Substitutions in a helical minibinder directed at an NYN domain-containing protein

The target, an NYN domain-containing protein from Geodermatophilaceae, was represented by this sequence: MSTAAAAAVAKPQPPTASAALLWDLDNVSVPLADLDALAQALCGLVPDGAPMLASANWRAFRLAGDILRAHGIRVLCGSRDPNGADGVLCGSRDPNGADGVLLKRARRLKRRGVERFIVATNDHAFARIANFAEVHVATLTSNYVSSRLRTAAASVTVLTHVGEDWRADGEPLSEDDPSRPDGMYEHLAG

The starting design, a 64-residue minibinder, had this sequence: MSLKRLRAILARLRRRIARSRGSSESKAAARSLARSALRSHMAGASEERVERILRALRRIVRKL

Modelled complex:
């Protein structure tokens, strides 16, 4: 009996989460001061433990990367920082590098068992994910979603906020979500 | 980590943010992350998650 065969049978890999977050930060973004709250809301759209990836150009990468990593989001750079030493993984200097990096990772994640992708973007390029997985769009502005992406998507969720609270299609996020009901923010004044 | 200890850590970091020469946008982002650390702790988030947020906050404060 080969060791590889025994390993494959004897200890099946735990299932990965069936969903993943792919965040096109250059396309769906907010000012830096609001980025933490948006990241929290987007993380609430996937189960605990789900892979979460974001791509950004090198300028958005500095402080935004630290904020996103605080939420467990892996940050991928679509271009190389010519002066950078920020320690984050950077893609190519191709102008389309950010889209390509996320799309390559989507294929890798599909091979690892991911079946649904929550994509935070309006860009039609991500419609291609529907060729191999279920696509769910998260956006800040519904009419910005390209028609090709909208047609390919199983759902489109519009995120809006009042103060620090985010809502999906006008509804509060789940109580198990890191986002909090309005009343709970009163307990965080310190 | 206790709430008392977390609040002491955040108070020191908030003072560093206030004294920093960073942009007002960068300082607001740091303050938001500080609130997120406290909010996560109050919601029962794991110590590992709260520590991850604190590490990110400290890195941002150094860059301000």
């Amino acid at each position: 009996m080969s060791t590889a065969a025994a390993a494959a049978v004897a200890k099946p890999q735990p299932p990965t989460a069936s969903a993943a977050l792919l965040w096109d930060l250059d396309n769906v973004s907010v000012p830096l001061a609001d980025l933490d709250a948006l990241a929290q809301a987007l993380c609430g759209l996937v189960p605990d433990g789900a892979p979460m990836l974001a791509s950004a150009n090198w300028r958005a990468f500095r402080l935004a990367g630290d904020i996103l990593r605080a939420h467990g989001i892996r940050v991928l750079c679509g271009s190389r920082d010519p002066n950078g030493a920020d320690g984050v993984l950077c893609g190519s200097r191709d102008p389309n590098g950010a889209d390509g990096v996320l799309l390559k990772r989507a294929r890798r994640l599909k091979r690892r068992g991911v079946e649904r992708f929550i994509v935070a973007t309006n860009d039609h390029a991500f419609a291609r994910i529907a060729n191999f997985a279920e696509v769910h769009v998260a956006t800040l502005t519904s009419n910005y979603v390209s028609s090709r992406l909208r047609t390919a998507a199983a759902s489109v969720t519009v995120l809006t906020h009042v103060g620090e609270d985010w809502r999906a299609d006008g509804e509060p996020l789940s109580e198990d979500d890191p986002s909090r009901p309005d009343g709970m923010y009163e307990h965080l004044a310190g | 980590m206790s709430l008392k200890r977390l609040r002491a850590i955040l108070a020191r970091l908030r003072r560093r943010i206030a004294r920093s020469r960073g942009s007002s946008e960068s300082k607001a982002a740091a303050r938001s992350l500080a609130r997120s650390a406290l909010r996560s702790h109050m919601a029962g988030a794991s110590e590992e998650r709260v520590e991850r947020i604190l590490r990110a906050l400290r890195r941002i404060v150094r860059k301000l």

The site centred on two helical stretches of the target, Leu32 to Gln40 and Arg62 to His71, which mixed hydrophobic residues (Leu32, Leu63, Ile67, Ala70) with acidic ones (Asp36, Asp66). The binder initially met them with its second and third helices. All structures and effects on binding described here came from computational prediction, not from experiment. Each variant was built on, and compared with, the best design up to that point, termed the template.

1. The first variant changed alanine 29 to glutamate, leucine 33 to glutamine, arginine 52 to phenylalanine and lysine 63 to asparagine, and was predicted to bind far less well than the template. No reliable complex emerged. In the template, Ala29 had rested against target Leu32, Leu33 and Arg52 against Ala70, and Lys63 against Leu63 while forming a salt bridge with Asp66. Polar groups at hydrophobic contacts and the loss of that bridge were both plausible causes.

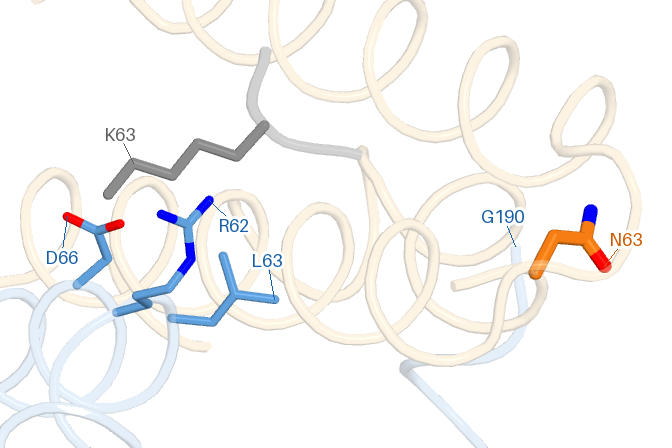
Lysine 63 to asparagine, overlaid on the template's pose near target Arg62, Leu63 and Asp66, with the old side chain gray, the new one orange and target residues blue. In every panel, a dashed line is a polar contact in that particular model; the text counts only contacts that most of the models share.

2. Changing arginine 14 to glutamine and arginine 59 to histidine was predicted to be strongly detrimental to binding. Arg14, in the first helix, had made no lasting contact, whereas Arg59 had paired with target Asp66, albeit near the like charge of Arg69. Histidine is shorter and mostly uncharged, so losing this pair may explain why the variant could not be placed with confidence.

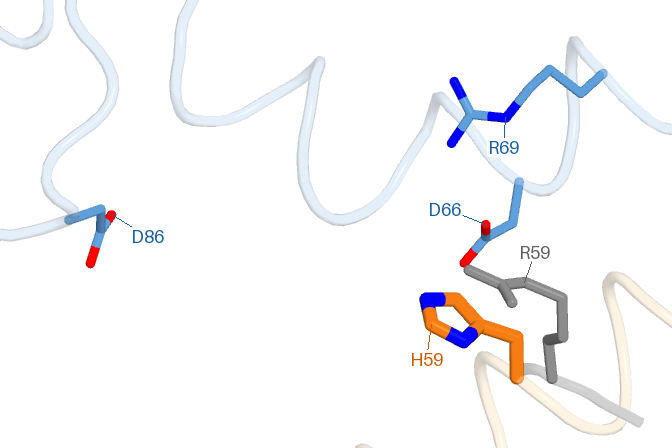
Arginine 59 to histidine, with target Asp66, Arg69 and Asp86.

3. With serine 32 to leucine, arginine 39 to alanine, alanine 43 to glycine and isoleucine 53 to glutamate, predicted affinity sank far below the template's. The binding mode became uncertain. Ser32 had hydrogen-bonded to target Asp36 and Arg39 had paired with Glu164, and neither replacement could do the same. Ile53 had touched Ala70, a nonpolar partner ill suited to a carboxylate, while Ala43 had lacked a steady partner.

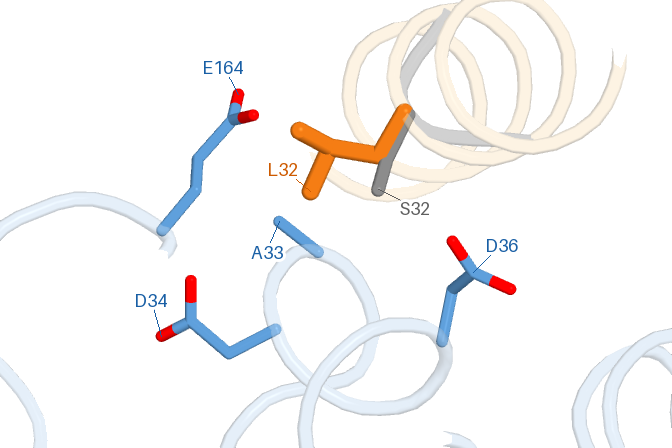
Serine 32 to leucine, overlaid on the template's pose near target Ala33, Asp34 and Asp36.

4. The variant carrying leucine 33 to lysine, leucine 38 to methionine, serine 40 to isoleucine and alanine 56 to arginine fell far short of the template in modelled binding. It found no dependable position on the target. Binder residues 38 and 40 had made no persistent contact, but Leu33 and Ala56 had both lain against target Ala70. Long, charged side chains were probably hard to accommodate around that small methyl group.

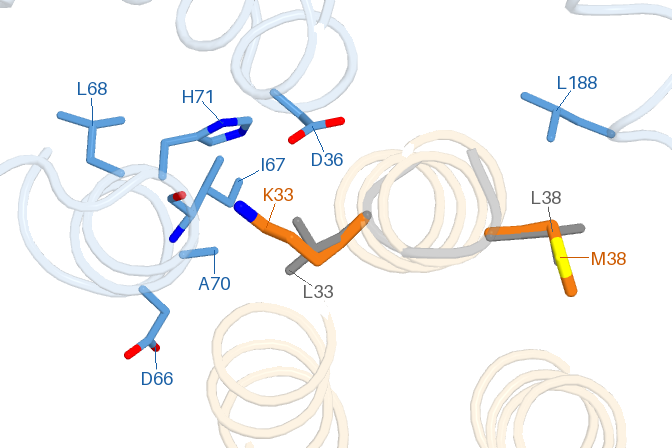
Leucine 38 to methionine and leucine 33 to lysine, overlaid on the template's pose near target Asp36, Ile67, Ala70 and His71.

5. Substituting leucine 33 to valine and alanine 43 to glutamine was predicted to be highly beneficial, and this variant became the template. Where Leu33 had met target Ala70, Val33 lay against Asp36 and Ile67. Gln43 reached Asp176, where alanine had had no regular partner, and binder Arg52 gained a hydrogen bond to the backbone of Ala70. A smaller but still hydrophobic residue at 33 may have let the helices seat more closely, although the two substitutions were not tested apart.

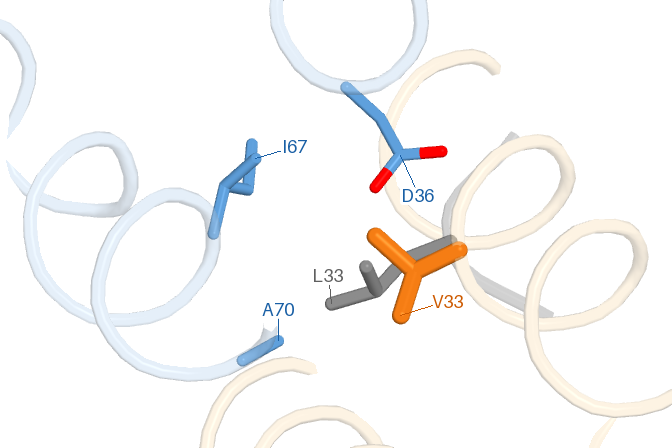
Leucine 33 to valine, with target Asp36, Ile67 and Ala70.

6. After alanine 56 to arginine and lysine 63 to isoleucine, the expected affinity dropped far below that of the new template. The model could not settle on a complex. Lys63 had made a backbone hydrogen bond to target Arg62, touched Leu63 and paired with Asp66, and isoleucine could not supply the charge. Arginine at 56 may again have crowded Ala70.

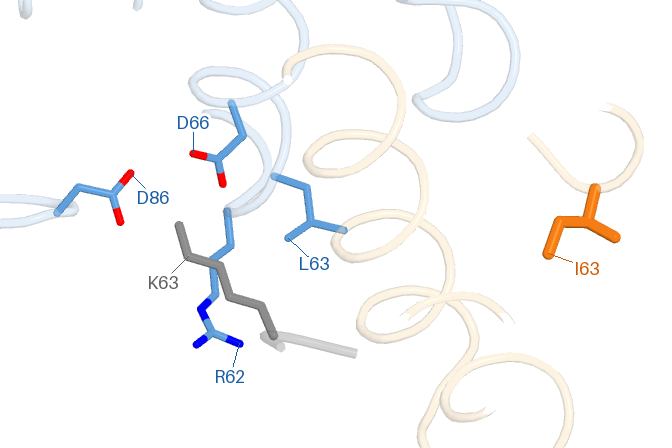
Lysine 63 to isoleucine, overlaid on the template's pose near target Arg62, Leu63 and Asp66.

7. A variant combining alanine 28 to glycine, arginine 35 to leucine, alanine 45 to serine and arginine 59 to glycine greatly underperformed the template in predicted binding. Its placement was unreliable. Ala28 had only grazed target Ala33, and Ala45 lay in a loop without steady contacts. Removing the arginines seemed more consequential, since Arg35 had bridged to Glu164 and Arg59 had leaned on Asp66. The glycines could also have loosened their helices.

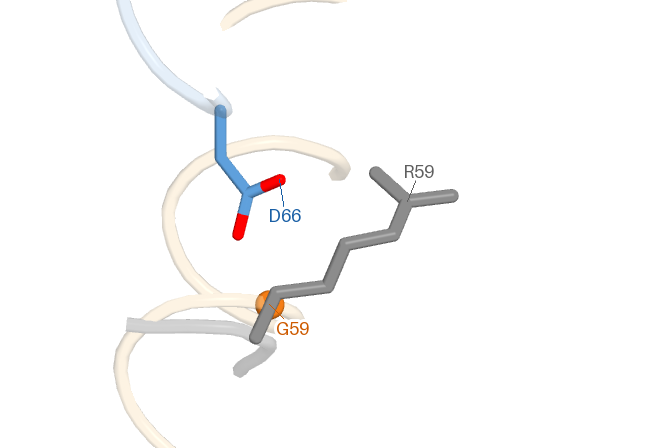
Arginine 59 to glycine, with target Asp66.

8. Lysine 4 to proline together with isoleucine 53 to methionine was computed to be very harmful to binding. No credible docked structure resulted. Lys4 had not engaged the target consistently, but proline could have disturbed the first helix. Ile53 had contacted target Ala70, and methionine, though hydrophobic, is longer and more flexible. The contacts alone did not explain so large a loss.

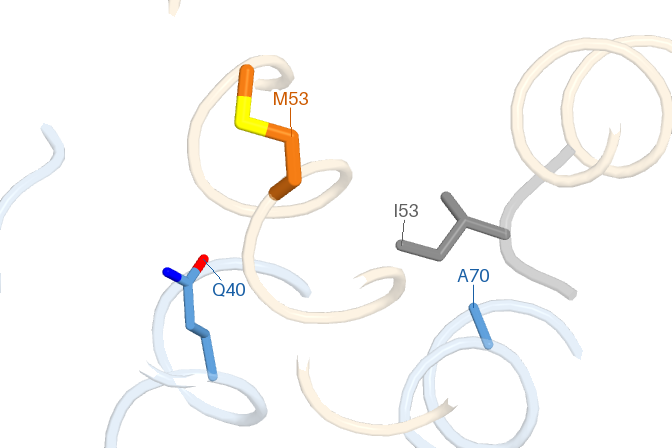
Isoleucine 53 to methionine, overlaid on the template's pose near target Gln40 and Ala70.

9. With serine 26 to glutamine, serine 36 to threonine, glutamine 43 to alanine and alanine 56 to glycine, predicted affinity rose above the template's, and all four substitutions were carried forward. Ser26 had only skimmed target Leu32 and Leu63, whereas the longer Gln26 lay against Leu63. Thr36 hydrogen-bonded to Asp36, in place of serine's marginal contacts with Asp36, Gln40 and His71. These gains presumably outweighed the lost contact between residue 43 and Asp176 and the looser fit of Gly56, which merely brushed Asp66 and Ala70. The return to Ala43 also suggested that valine had mattered more in variant 5.

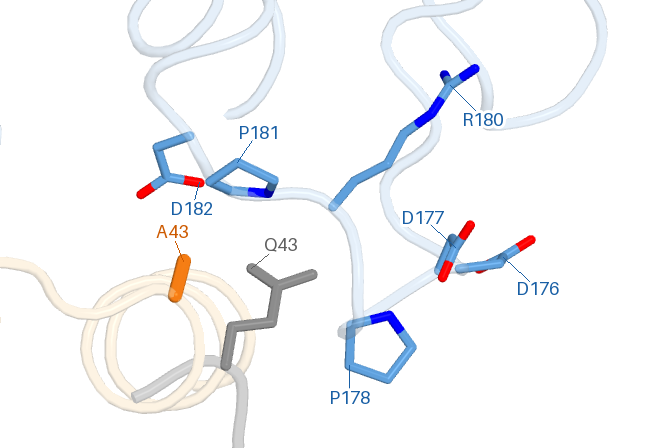
Glutamine 43 to alanine, with target Asp176, Asp177 and Pro178.

10. The variant bearing arginine 39 to glutamine and serine 40 to alanine roughly matched the template in modelled binding, and was not retained. Arg39 had by now lain against target Glu175 in a salt bridge, whereas Gln39 only brushed Gln40. Ala40 lost serine's faint contact with Gln40. The bridge therefore appeared dispensable, perhaps because an exposed ion pair with a loop contributes little in water.

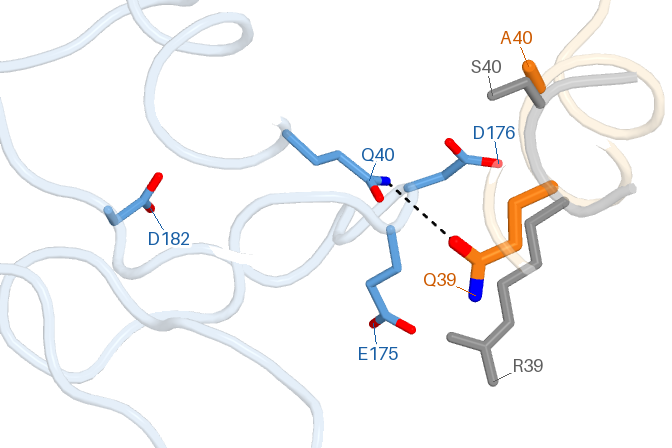
Arginine 39 to glutamine and serine 40 to alanine, with target Gln40, Glu175 and Asp176.

11. Changing glutamate 25 to leucine and alanine 29 to methionine was predicted to impair binding severely. The complex was no longer well defined. Glu25 had hydrogen-bonded to the backbone of target Leu32 and touched Leu32 and Ala33, while Ala29 had also sat against Leu32. The leucine side chain could form no such bond, and methionine may have been too large for the space.

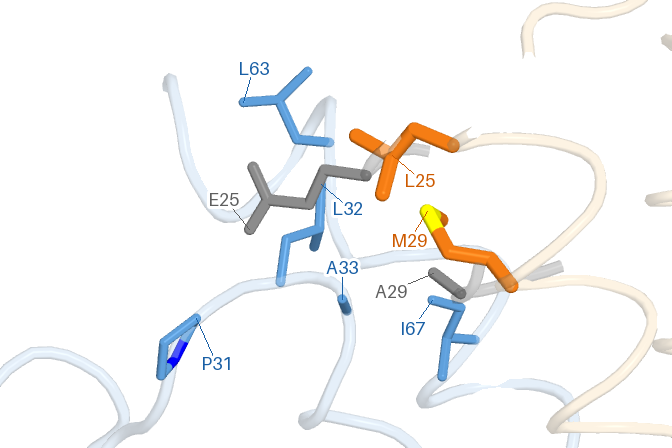
Glutamate 25 to leucine and alanine 29 to methionine, with target Pro31, Leu32, Ala33 and Leu63.

12. Following alanine 43 to serine, arginine 49 to tyrosine, arginine 52 to tyrosine and leucine 64 to arginine, computed affinity fell far below the template's. No trustworthy arrangement was obtained. Arg49 had paired with target Asp48, and Arg52 had lain along Ala70 and Gly72. Rigid, uncharged rings probably substituted poorly for these flexible cations. Ala43 had had no stable partner, and Leu64 only a slight contact with target Leu63.

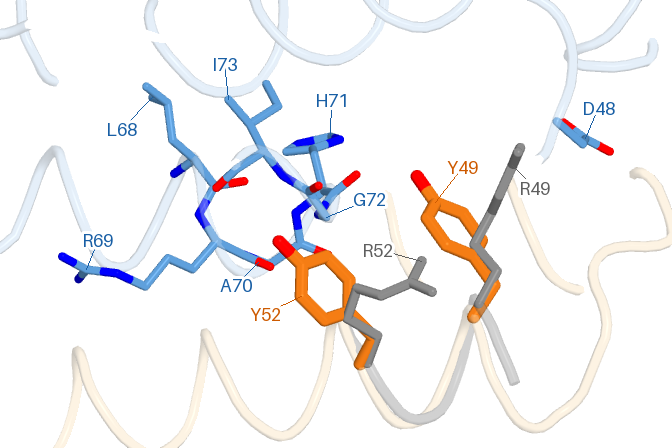
Arginine 49 to tyrosine and arginine 52 to tyrosine, overlaid on the template's pose near target Asp48, Ala70 and Gly72.

13. The variant with isoleucine 60 to lysine and lysine 63 to alanine was expected to bind much more weakly than the template. Its orientation was left unresolved. Ile60 had fitted against target Asp66 and Ile67, and Lys63 had run along Arg62 and Leu63 while pairing with Asp66. Moving the positive charge from 63 to 60 evidently did not compensate, possibly because it put a charge beside the hydrophobic Ile67.

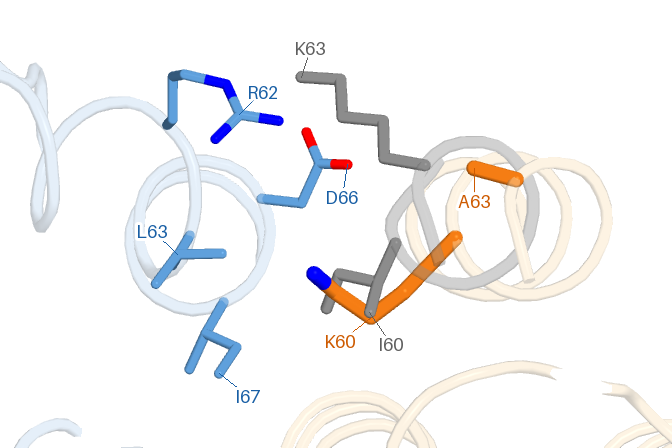
Isoleucine 60 to lysine and lysine 63 to alanine, with target Arg62, Leu63, Asp66 and Ile67.

14. Introducing glutamate 25 to leucine, arginine 49 to lysine, isoleucine 60 to asparagine and lysine 63 to aspartate was predicted to be markedly detrimental. A convincing complex again failed to form. Lys49 kept the charge that had paired with target Asp48, but Leu25 could not keep the hydrogen bond to Leu32, and Asn60 offered a polar group to Ile67. Asp63 probably turned attraction to target Asp66 into repulsion.

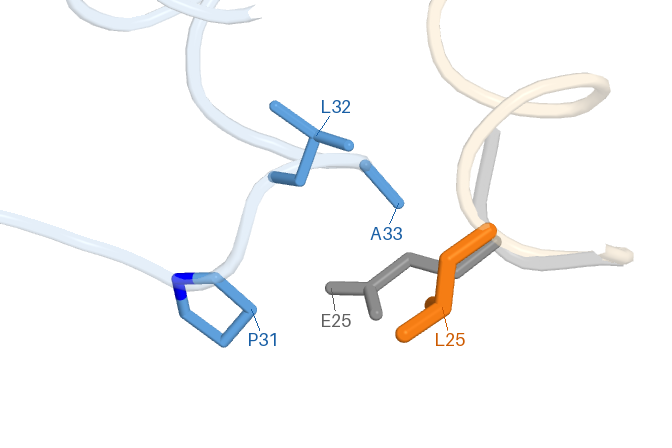
Glutamate 25 to leucine, overlaid on the template's pose near target Pro31, Leu32 and Ala33.

15. With arginine 59 to tyrosine and isoleucine 60 to arginine, modelled affinity ended far below the template's. The binder could not be positioned reliably. Arg59 had touched target Asp66 and formed a salt bridge with it, which tyrosine could not reproduce. Like lysine and asparagine before it, Arg60 was probably a poor replacement for isoleucine against Asp66 and Ile67.

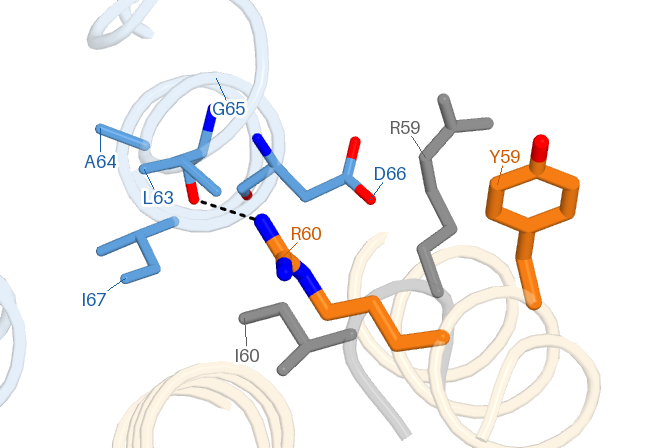
Isoleucine 60 to arginine and arginine 59 to tyrosine, with target Leu63, Asp66 and Ile67.

The best design overall was variant 9, which differed from the start by Gln26, Val33, Thr36 and Gly56. It was predicted to bind far better than the starting design, through a confidently modelled interface, and had this sequence: MSLKRLRAILARLRRRIARSRGSSEQKAAARSVARTALRSHMAGASEERVERILRGLRRIVRKL

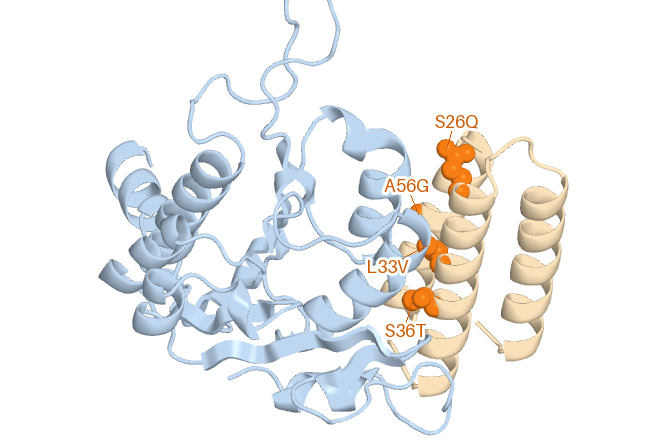
The final complex, with the target pale blue, the binder pale orange and the side chains that differ from the start as orange spheres.

Because substitutions always came in groups, preferences at single positions remained inferences. The predictions favored compact hydrophobic residues at the centre of the binder's interface: Val33 and Ile60 against target Ile67, and Ala29 against Leu32. Around them they favored Glu25 bonded to the Leu32 backbone, Gln26 against Leu63, and the hydroxyls of Ser32 and Thr36 directed at Asp36. Target Asp66 was best met by the long cations Arg59 and Lys63, with Arg49 facing Asp48 and Arg52 lying over Ala70 and Gly72, whereas the charge at binder position 39 appeared optional. The predictions argued against polar or charged residues at 33 and 60, larger side chains at 29 and 56, replacement of Glu25 or Ile53, aromatic rings at 49 and 52, and any loss of positive charge at 59 or 63.